Designing a minibinder against the UPF0102 protein F8390_04805

How can a small helical protein hold on to a surface dominated by charged and polar groups? This site on the Corynebacterium UPF0102 protein F8390_04805 spans helix, strand and loop, and mixes several arginines with a lysine, glutamates and a few nonpolar side chains. A binder has to repay the cost of stripping water from these groups while fitting the shape between them.

Target sequence: MTRHQGDAGEAMAAEYLERQGYEIVQRNCVVQVEGFRAEIDIVARDPQAQQVVFVEVKFRATEADGAGVGAITPTKLRRMRRAAGVWLSLHRPAERCSPRVDVVDVGPWGIREHLKDVW

Starting minibinder, 93 residues: SLLDLSDDERLIKLVLSLAEANPKYSGITKKAAEEVVWEVMDNDPDDVIELFGGVDEDIVADALKKLWNSDPEDFDKQAEDMVKLILDKLANQ

Co-folded model of the target and the binder:
């Protein structure tokens, strides 16, 4: 994924999430502690569920060979879980919120799928 | 409670441990290892393949597949190929 395609896909995911009622808290958020640095594509709040949602955006520019974007890999999921924990420790939300990890799959013509709570 | 090491930290430790064991890799610093590891862990496969541009793409892709599909209990073994790629890159800087 090129930087331009990734930026466009992330913007589409953010707009989609806003239309679904989420509040976008941060985009391209870097968390860092000793020995660990990670970027979180989108941090959002789902006010209906009282959850902080950590969103991985997957963008696929072509579908020429028919290969689908697979599920988030085990290592990627572990990384997202760690990054979420670091974010929560640094931002300490004032009210109790439960964390959640989502994946938003973006294709050339829009959002293909929003997988909730892949956590 | 005790904090388990992240995969990033485990990978950094593996790189530094093997560098210490082999004079070919003398001079590799913790900071340099961290920067390459974070580049590997943060980026999409195509960007990582470019990071290792002097290496056969299939070798890089295979090392990434093992790393990204690793189990927590087998991480060190499944990361071995990527550790070697990182060491060779750092030795050639």
């Amino acid at each position: 994924m090129t930087r331009h395609q990734g930026d466009a896909g992330e913007a589409m995911a953010a707009e989609y999430l806003e239309r679904q009622g989420y509040e976008i808290v941060q985009r391209n958020c870097v968390v860092q502690v000793e020995g660990f640095r990670a970027e979180i594509d989108i941090v959002a709040r789902d006010p209906q569920a009282q959850q902080v949602v950590f969103v991985e955006v997957k963008f696929r520019a072509t579908e020429a060979d028919g290969a689908g974007v697979g599920a988030i890999t085990p290592t990627k999921l572990r990384r997202m879980r760690r990054a979420a924990g670091v974010w929560l420790s640094l931002h300490r939300p004032a009210e109790r919120c439960s964390p959640r990890v989502d994946v938003v799959d973006v294709g050339p013509w829009g959002i293909r799928e929003h997988l909730k709570d892949v956590w | 409670s005790l904090l388990d090491l992240s995969d990033d930290e485990r990978l950094i430790k593996l790189v530094l441990s093997l560098a210490e064991a082999n004079p070919k890799y003398s001079g590799i610093t913790k900071k340099a290892a961290e920067e390459v590891v974070w580049e590997v862990m943060d980026n999409d496969p195509d960007d990582v393949i470019e990071l290792f541009g002097g290496v056969d793409e299939d070798i890089v892709a295979d090392a990434l597949k093992k790393l990204w599909n690793s189990d927590p209990e087998d991480f060190d073994k499944q990361a071995e190929d990527m550790v070697k790629l990182i060491l060779d890159k750092l030795a050639n800087q």

All structures and binding effects here come from computation, and only experiments could confirm them. Each step makes substitutions in the best binder so far, called the reference, and is compared with it.

1. Q: What does Pro72Glu do in the binder's fifth helix? A: Predicted binding is stronger, and this variant becomes the reference. Proline and glutamate both rest against target Arg78, with no new salt bridge, so the contacts do not explain the gain. Proline restricts the backbone and lacks an amide hydrogen, and removing it may let this segment settle better.

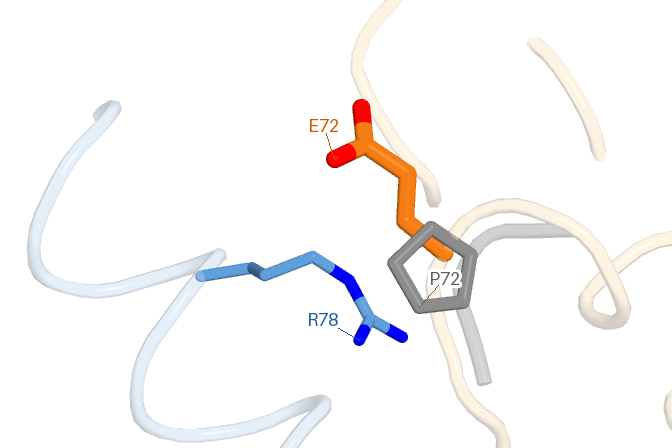
Pro72Glu beside target Arg78, with the old side chain in gray, the new one in orange and the target in blue. Here and below, any dashes link polar atoms that lie close in one sampled model; the text counts only contacts that most of the models share.

2. Q: How does Glu72Gln compare? A: Computed binding is essentially unchanged, so Glu72 stays. Glutamine has much the same shape as glutamate but is neutral, and it lies against target Arg78 just as before. The negative charge here therefore seems to contribute little, despite the neighboring arginine.

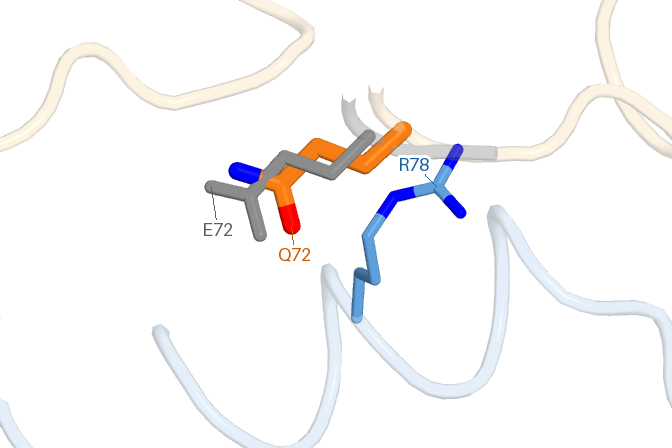
Glu72Gln with target Arg78.

3. Q: What follows from Glu9Arg in the first helix? A: The modelled interaction gets much weaker, and the substitution is dropped. Binder Glu9 sits against target Gly35, whereas the arginine variant cannot be placed reliably on the target. A plausible reason is that a longer, positive side chain is repelled by a site already rich in arginines.

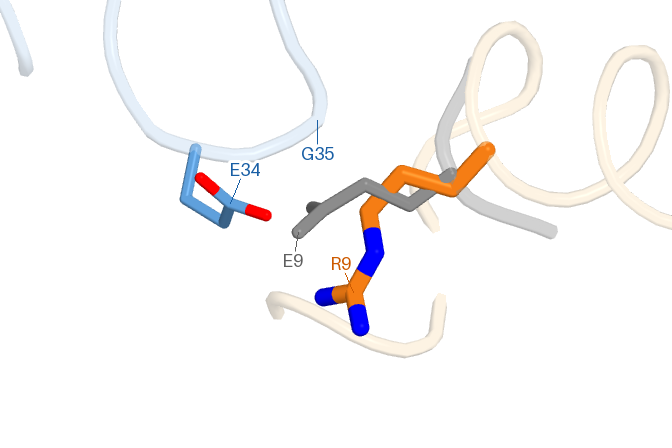
Glu9Arg near target Glu34 and Gly35.

4. Q: What happens with Trp38Phe in the second helix? A: It is computed to be favorable and joins the reference. Tryptophan lies against target Gly35 and Arg37; phenylalanine keeps both and also meets Phe36. Binder Ile12 now reaches target Gly35, and the salt bridge to target Arg37 passes from binder Asp42 to binder Glu35. Glycine has no side chain, so a partner can come right up to its backbone, and the smaller ring probably allows that closer fit.

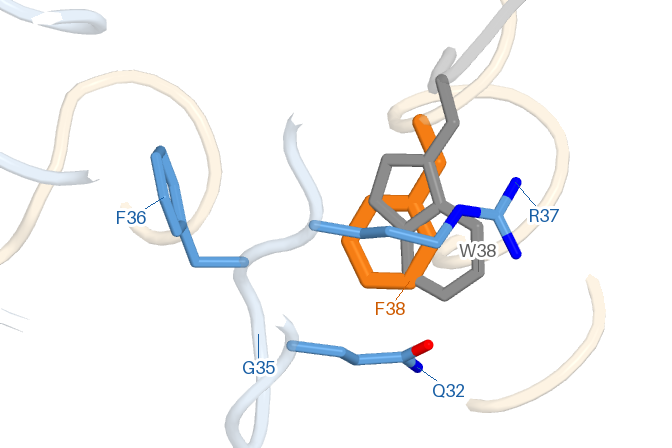
Trp38Phe with target Gln32, Gly35, Phe36 and Arg37.

5. Q: How does the binder fare with Asp8Thr + Asn69Leu? A: The pair scores far below the reference and is discarded. Binder Asp8 touches target Phe36 and forms a salt bridge with Arg79, while binder Asn69 only grazes target Thr73, Pro74 and Thr75. The variant has no dependable bound arrangement. Threonine cannot supply the charge for that bridge, which is a likely cause, but this step cannot separate the two substitutions.

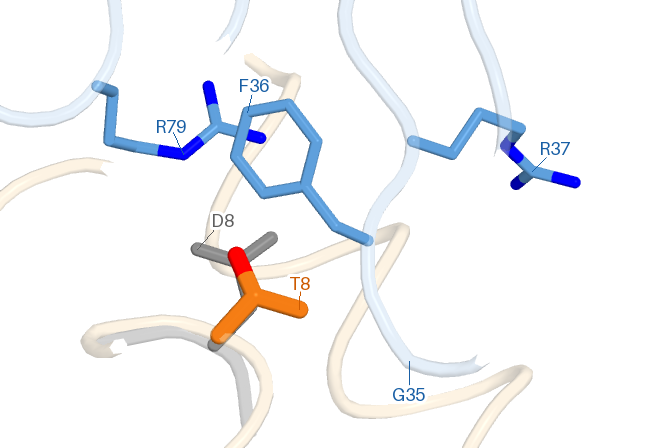
Asp8Thr, with the variant laid onto the earlier design's pose, near target Gly35, Phe36, Arg37 and Arg79.

6. Q: What is the effect of Ser70Ala + Asp81Glu? A: Predicted binding holds steady, and neither is kept. In a binder loop, Ser70 hydrogen-bonds to target Thr75 and Arg78; alanine lacks the hydroxyl and retains only the backbone bond to Arg78. Binder position 81 has no lasting target contact with either acid. Elsewhere, binder Asp7 comes against target Thr75, and binder Glu35 loses its bridge to Arg37. The serine hydroxyl appears dispensable, although compensating effects are possible.

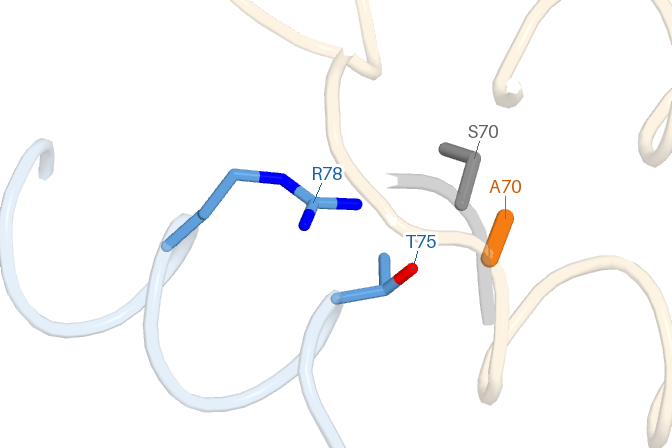
Ser70Ala with target Thr75 and Arg78.

7. Q: Where does Leu18Glu + Trp68Met lead? A: Computed binding goes up, and both are carried forward. Binder position 18, in the first helix, stays clear of the target. In the fourth helix, Met68 preserves tryptophan's backbone hydrogen bonds and close contact with target Thr73 and Thr75, and also reaches Lys76. Flexible methionine may fit this surface more easily, or the added acid may suit the positive site from a distance. Neither can be credited alone.

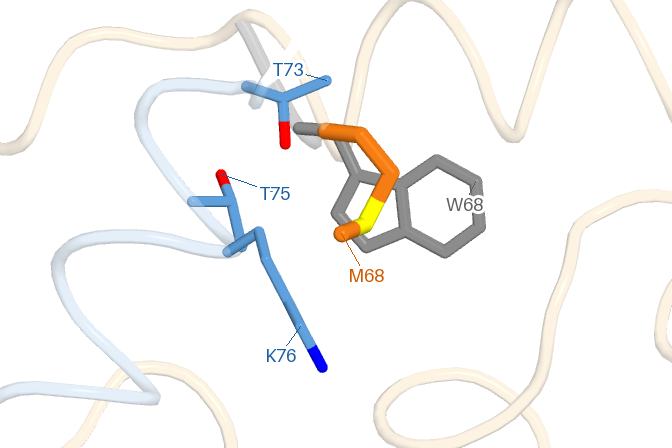
Trp68Met with target Thr73, Thr75 and Lys76.

8. Q: What does Phe38Trp do in this new background? A: Predicted binding is weaker, so Phe38 remains. Tryptophan touches the same target residues, Gly35, Phe36 and Arg37. However, binder Ile12 loses target Gly35, and binder Met41 loses a backbone hydrogen bond to target Arg79. Together with step 4, this suggests that the larger ring keeps its neighbors from seating, and that merely reaching Phe36 is not enough.

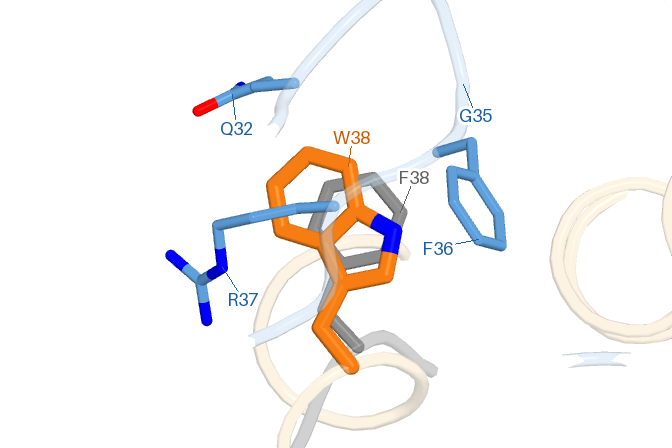
Phe38Trp with target Gln32, Gly35, Phe36 and Arg37.

9. Q: And Glu72Ala? A: The variant scores level with the reference, which keeps its glutamate. Even alanine's methyl group maintains the contact with target Arg78, and binder Glu9 picks up a salt bridge to target Arg82 without a net benefit. Position 72 seems to need neither charge nor length.

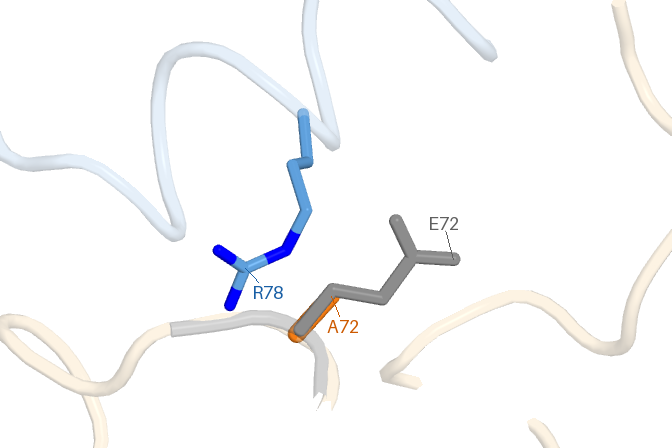
Glu72Ala with target Arg78.

10. Q: What comes of Met41Ile in the second helix? A: It is computed to be unfavorable and is left out. Isoleucine retains methionine's contact and backbone hydrogen bond with target Arg79. Both it and binder Asp7 now touch target Thr75, while binder Met68 loses Lys76. These shifts do not clearly explain the decline, but a stiff side chain that branches near the backbone may follow the arginine less well than methionine does.

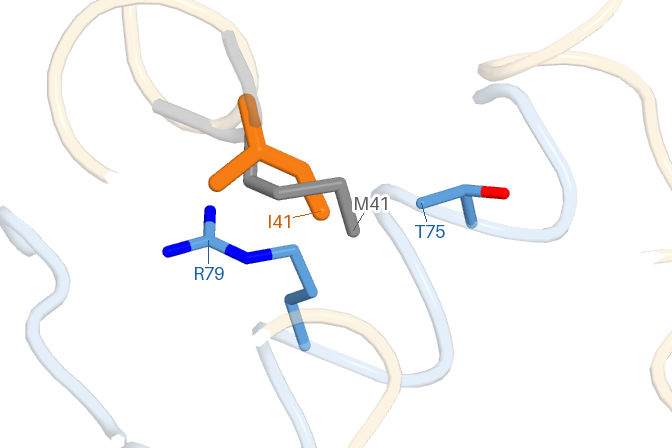
Met41Ile with target Thr75 and Arg79.

11. Q: How does Asp8Ser turn out? A: Computed binding goes down sharply, and Asp8 is retained. Aspartate's salt bridge to target Arg79 disappears, and serine only brushes Gly35, Phe36 and Arg79. Binder Asp42 loses its contact with target Ala38 and its hydrogen bond to the backbone of target Glu39, and takes over the Arg37 bridge from binder Glu35. A new bridge from binder Glu9 to target Arg82 does not make up the loss. This single substitution points to the Asp8 carboxylate as an anchor, consistent with step 5.

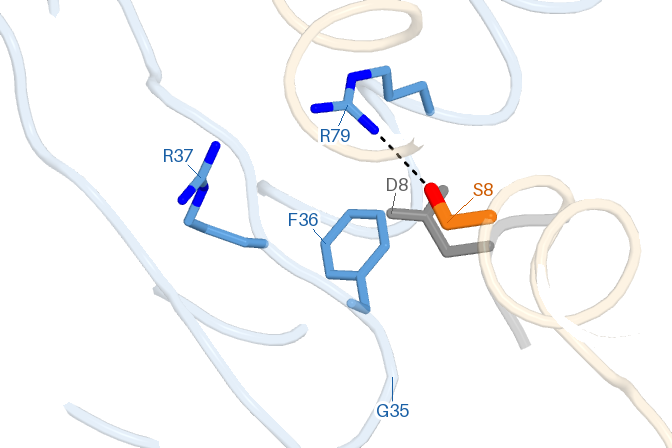
Asp8Ser with target Gly35, Phe36, Arg37 and Arg79.

12. Q: What does Phe75Tyr bring to the fifth helix? A: The modelled interaction gets weaker, so the reference stands. Either ring makes only glancing contact with target Thr75 and Arg78, and binder Asp7 gains a contact with Thr75. The contacts leave the result unexplained. The added hydroxyl may be awkward to accommodate within the binder itself.

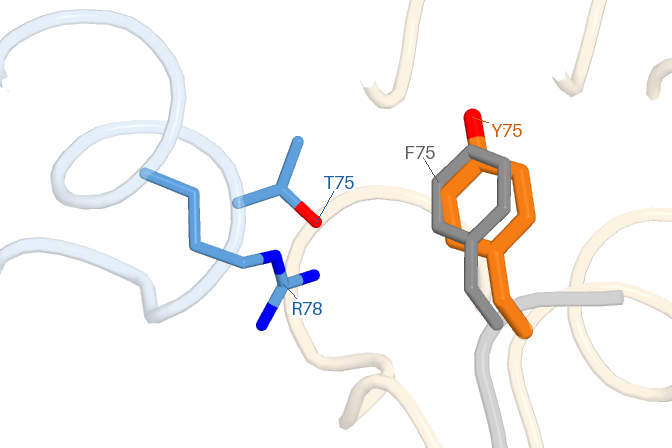
Phe75Tyr near target Thr75 and Arg78.

13. Q: What about Glu72Tyr? A: There is no appreciable change in predicted binding, and Glu72 stays. Tyrosine leans on target Arg78 as glutamate does. Aromatic rings can interact well with arginine, but no advantage appears here. With acidic, neutral, small and aromatic residues all comparable, the gain in step 1 is best read as the removal of proline.

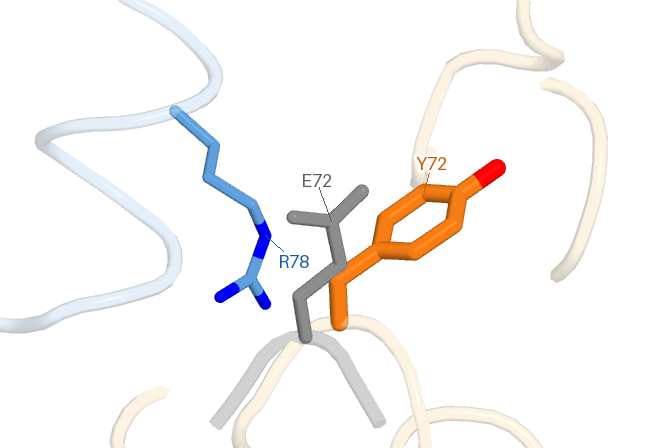
Glu72Tyr with target Arg78.

14. Q: How does Met68Phe affect the interface? A: It is computed to be neutral and is not adopted. Phenylalanine keeps the backbone hydrogen bonds and close contact with target Thr73 and Thr75 but no longer reaches Lys76. The Lys76 contact therefore looks optional, which makes it a doubtful explanation for step 7.

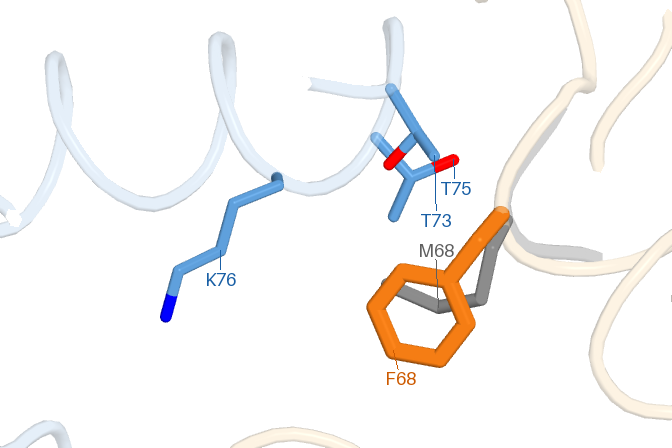
Met68Phe with target Thr73, Thr75 and Lys76.

15. Q: What results from Lys84Asp in the fifth helix? A: The variant scores about the same as the reference, so Lys84 is kept. Neither residue has a persistent contact with the target. Reversing this charge makes the binder more negative, but that alone does not appear to help against the positive site.

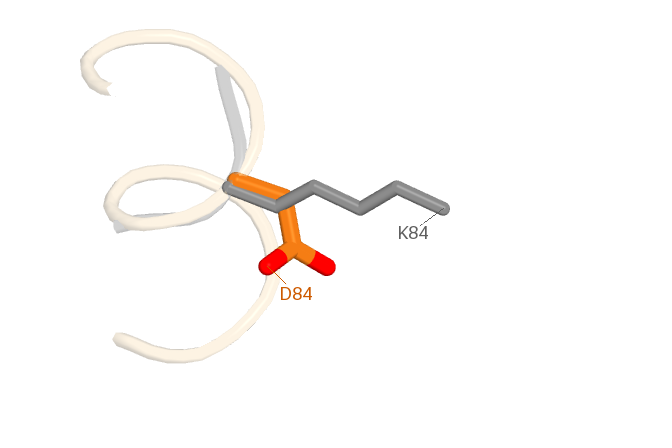
Lys84Asp, with no target residue close enough to be drawn.

16. Q: How do Asp4Glu + Leu67Val perform together? A: The modelled interaction stays much as it was, and both are set aside. Binder position 4, in the opening loop, still hydrogen-bonds through its backbone to target Arg82. Position 67, in the fourth helix, does likewise with target Thr75, although binder Met68 loses Lys76. Backbone bonds can survive a change of side chain, which probably explains the tolerance.

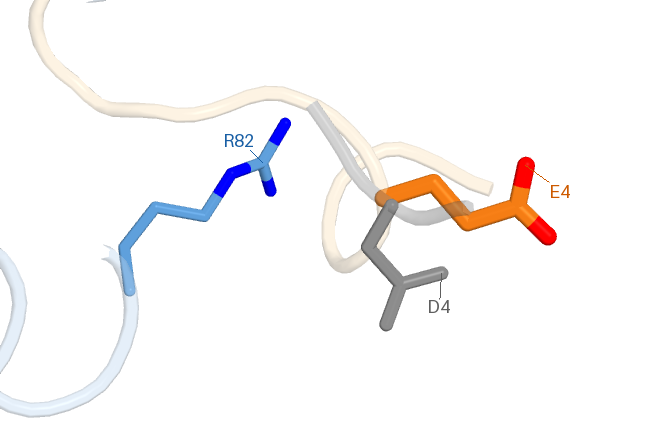
Asp4Glu with target Arg82.

17. Q: What happens with Glu34Val in the binder's second helix? A: Computed binding is about the same, and the reference is unchanged. Binder Glu34 lies near the target's own Glu34, whereas valine makes no sustained contact. Binder Asp42 also ceases to sit close to target Glu39. Separating these negative charges brings no predicted reward, perhaps because water and nearby positive groups already soften the repulsion.

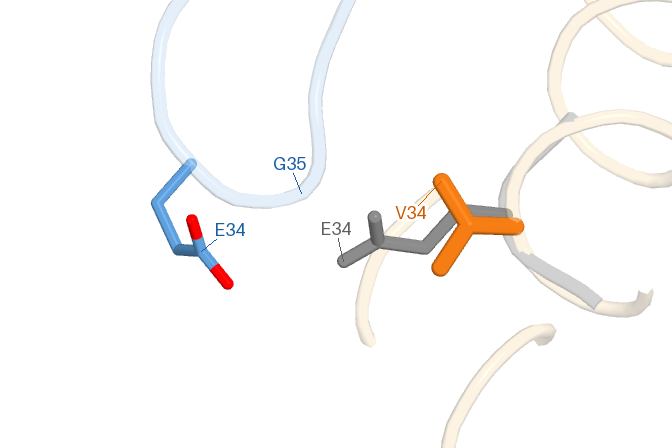
Binder Glu34Val near target Glu34 and Gly35.

18. Q: What is the outcome of Phe38Trp + Glu72Pro? A: Predicted binding is weaker, and the reference keeps Phe38 and Glu72. Both restored residues touch the same target residues as those they replace. As in step 8, binder Ile12 loses target Gly35 and binder Met41 loses its backbone bond to Arg79; binder Glu35 also loses its bridge to Arg37. Tryptophan alone is enough for a decline, so proline's share is uncertain.

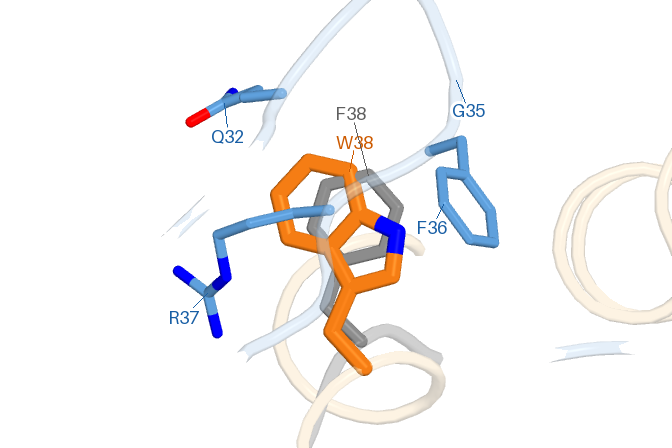
Phe38Trp with target Gln32, Gly35, Phe36 and Arg37.

19. Q: What does Asp44Leu do in the loop after the second helix? A: It scores far below the reference and is rejected. Binder Asp44 only skims target Met1, yet the leucine variant yields no trustworthy placement on the target. So faint a contact cannot explain the loss. Aspartates often stabilize turns by bonding to nearby backbone, so this one may shape the loop that follows binder Met41 and Asp42.

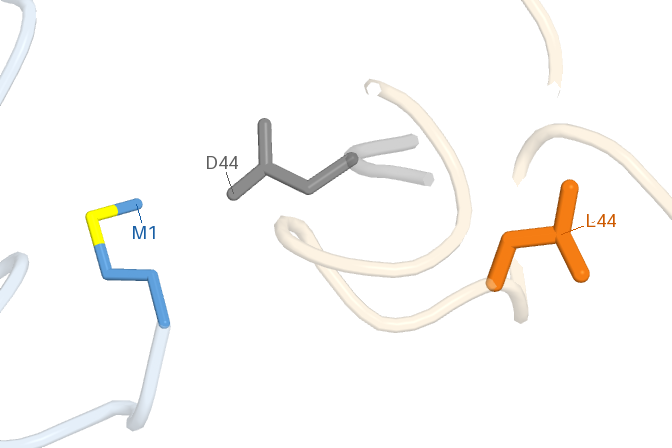
Asp44Leu, with the variant laid onto the earlier design's pose, near target Met1.

The best design is the reference established in step 7, carrying Leu18Glu + Trp38Phe + Trp68Met + Pro72Glu. Its predicted binding is much stronger than that of the starting binder, and its interface is modelled with confidence.

Final sequence: SLLDLSDDERLIKLVLSEAEANPKYSGITKKAAEEVVFEVMDNDPDDVIELFGGVDEDIVADALKKLMNSDEEDFDKQAEDMVKLILDKLANQ

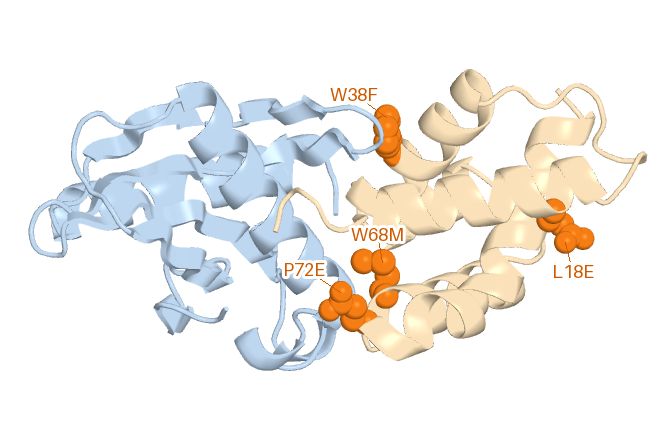
The whole final complex, with the target in pale blue, the binder in pale orange and the side chains that differ from the start as orange spheres.

What does this target want from a binder? The predictions favor acids placed directly against its arginines. Binder Asp8, paired with target Arg79, has the clearest support. In the final model, binder Asp42 also bridges to Arg79, binder Asp7 to Arg78, and binder Glu35 and Glu39 to Arg37, though these are not tested individually.

Around target Gly35 to Arg37, the predictions favor phenylalanine at binder position 38, leaving room for Ile12, with flexible Met41 along target Arg79. Backbone hydrogen bonds hold the rest: binder positions 67 and 68 meet target Thr73 and Thr75 between them, position 70 meets Arg78, and the opening loop meets Arg82. Methionine and phenylalanine serve equally at 68, and position 72 accepts every replacement for proline that is tried.

The computed results argue against removing the acid at binder position 8, and against arginine at 9, tryptophan at 38, isoleucine at 41 and proline at 72. They also favor keeping Asp44 and Phe75, which matter in the predictions despite hardly meeting the target.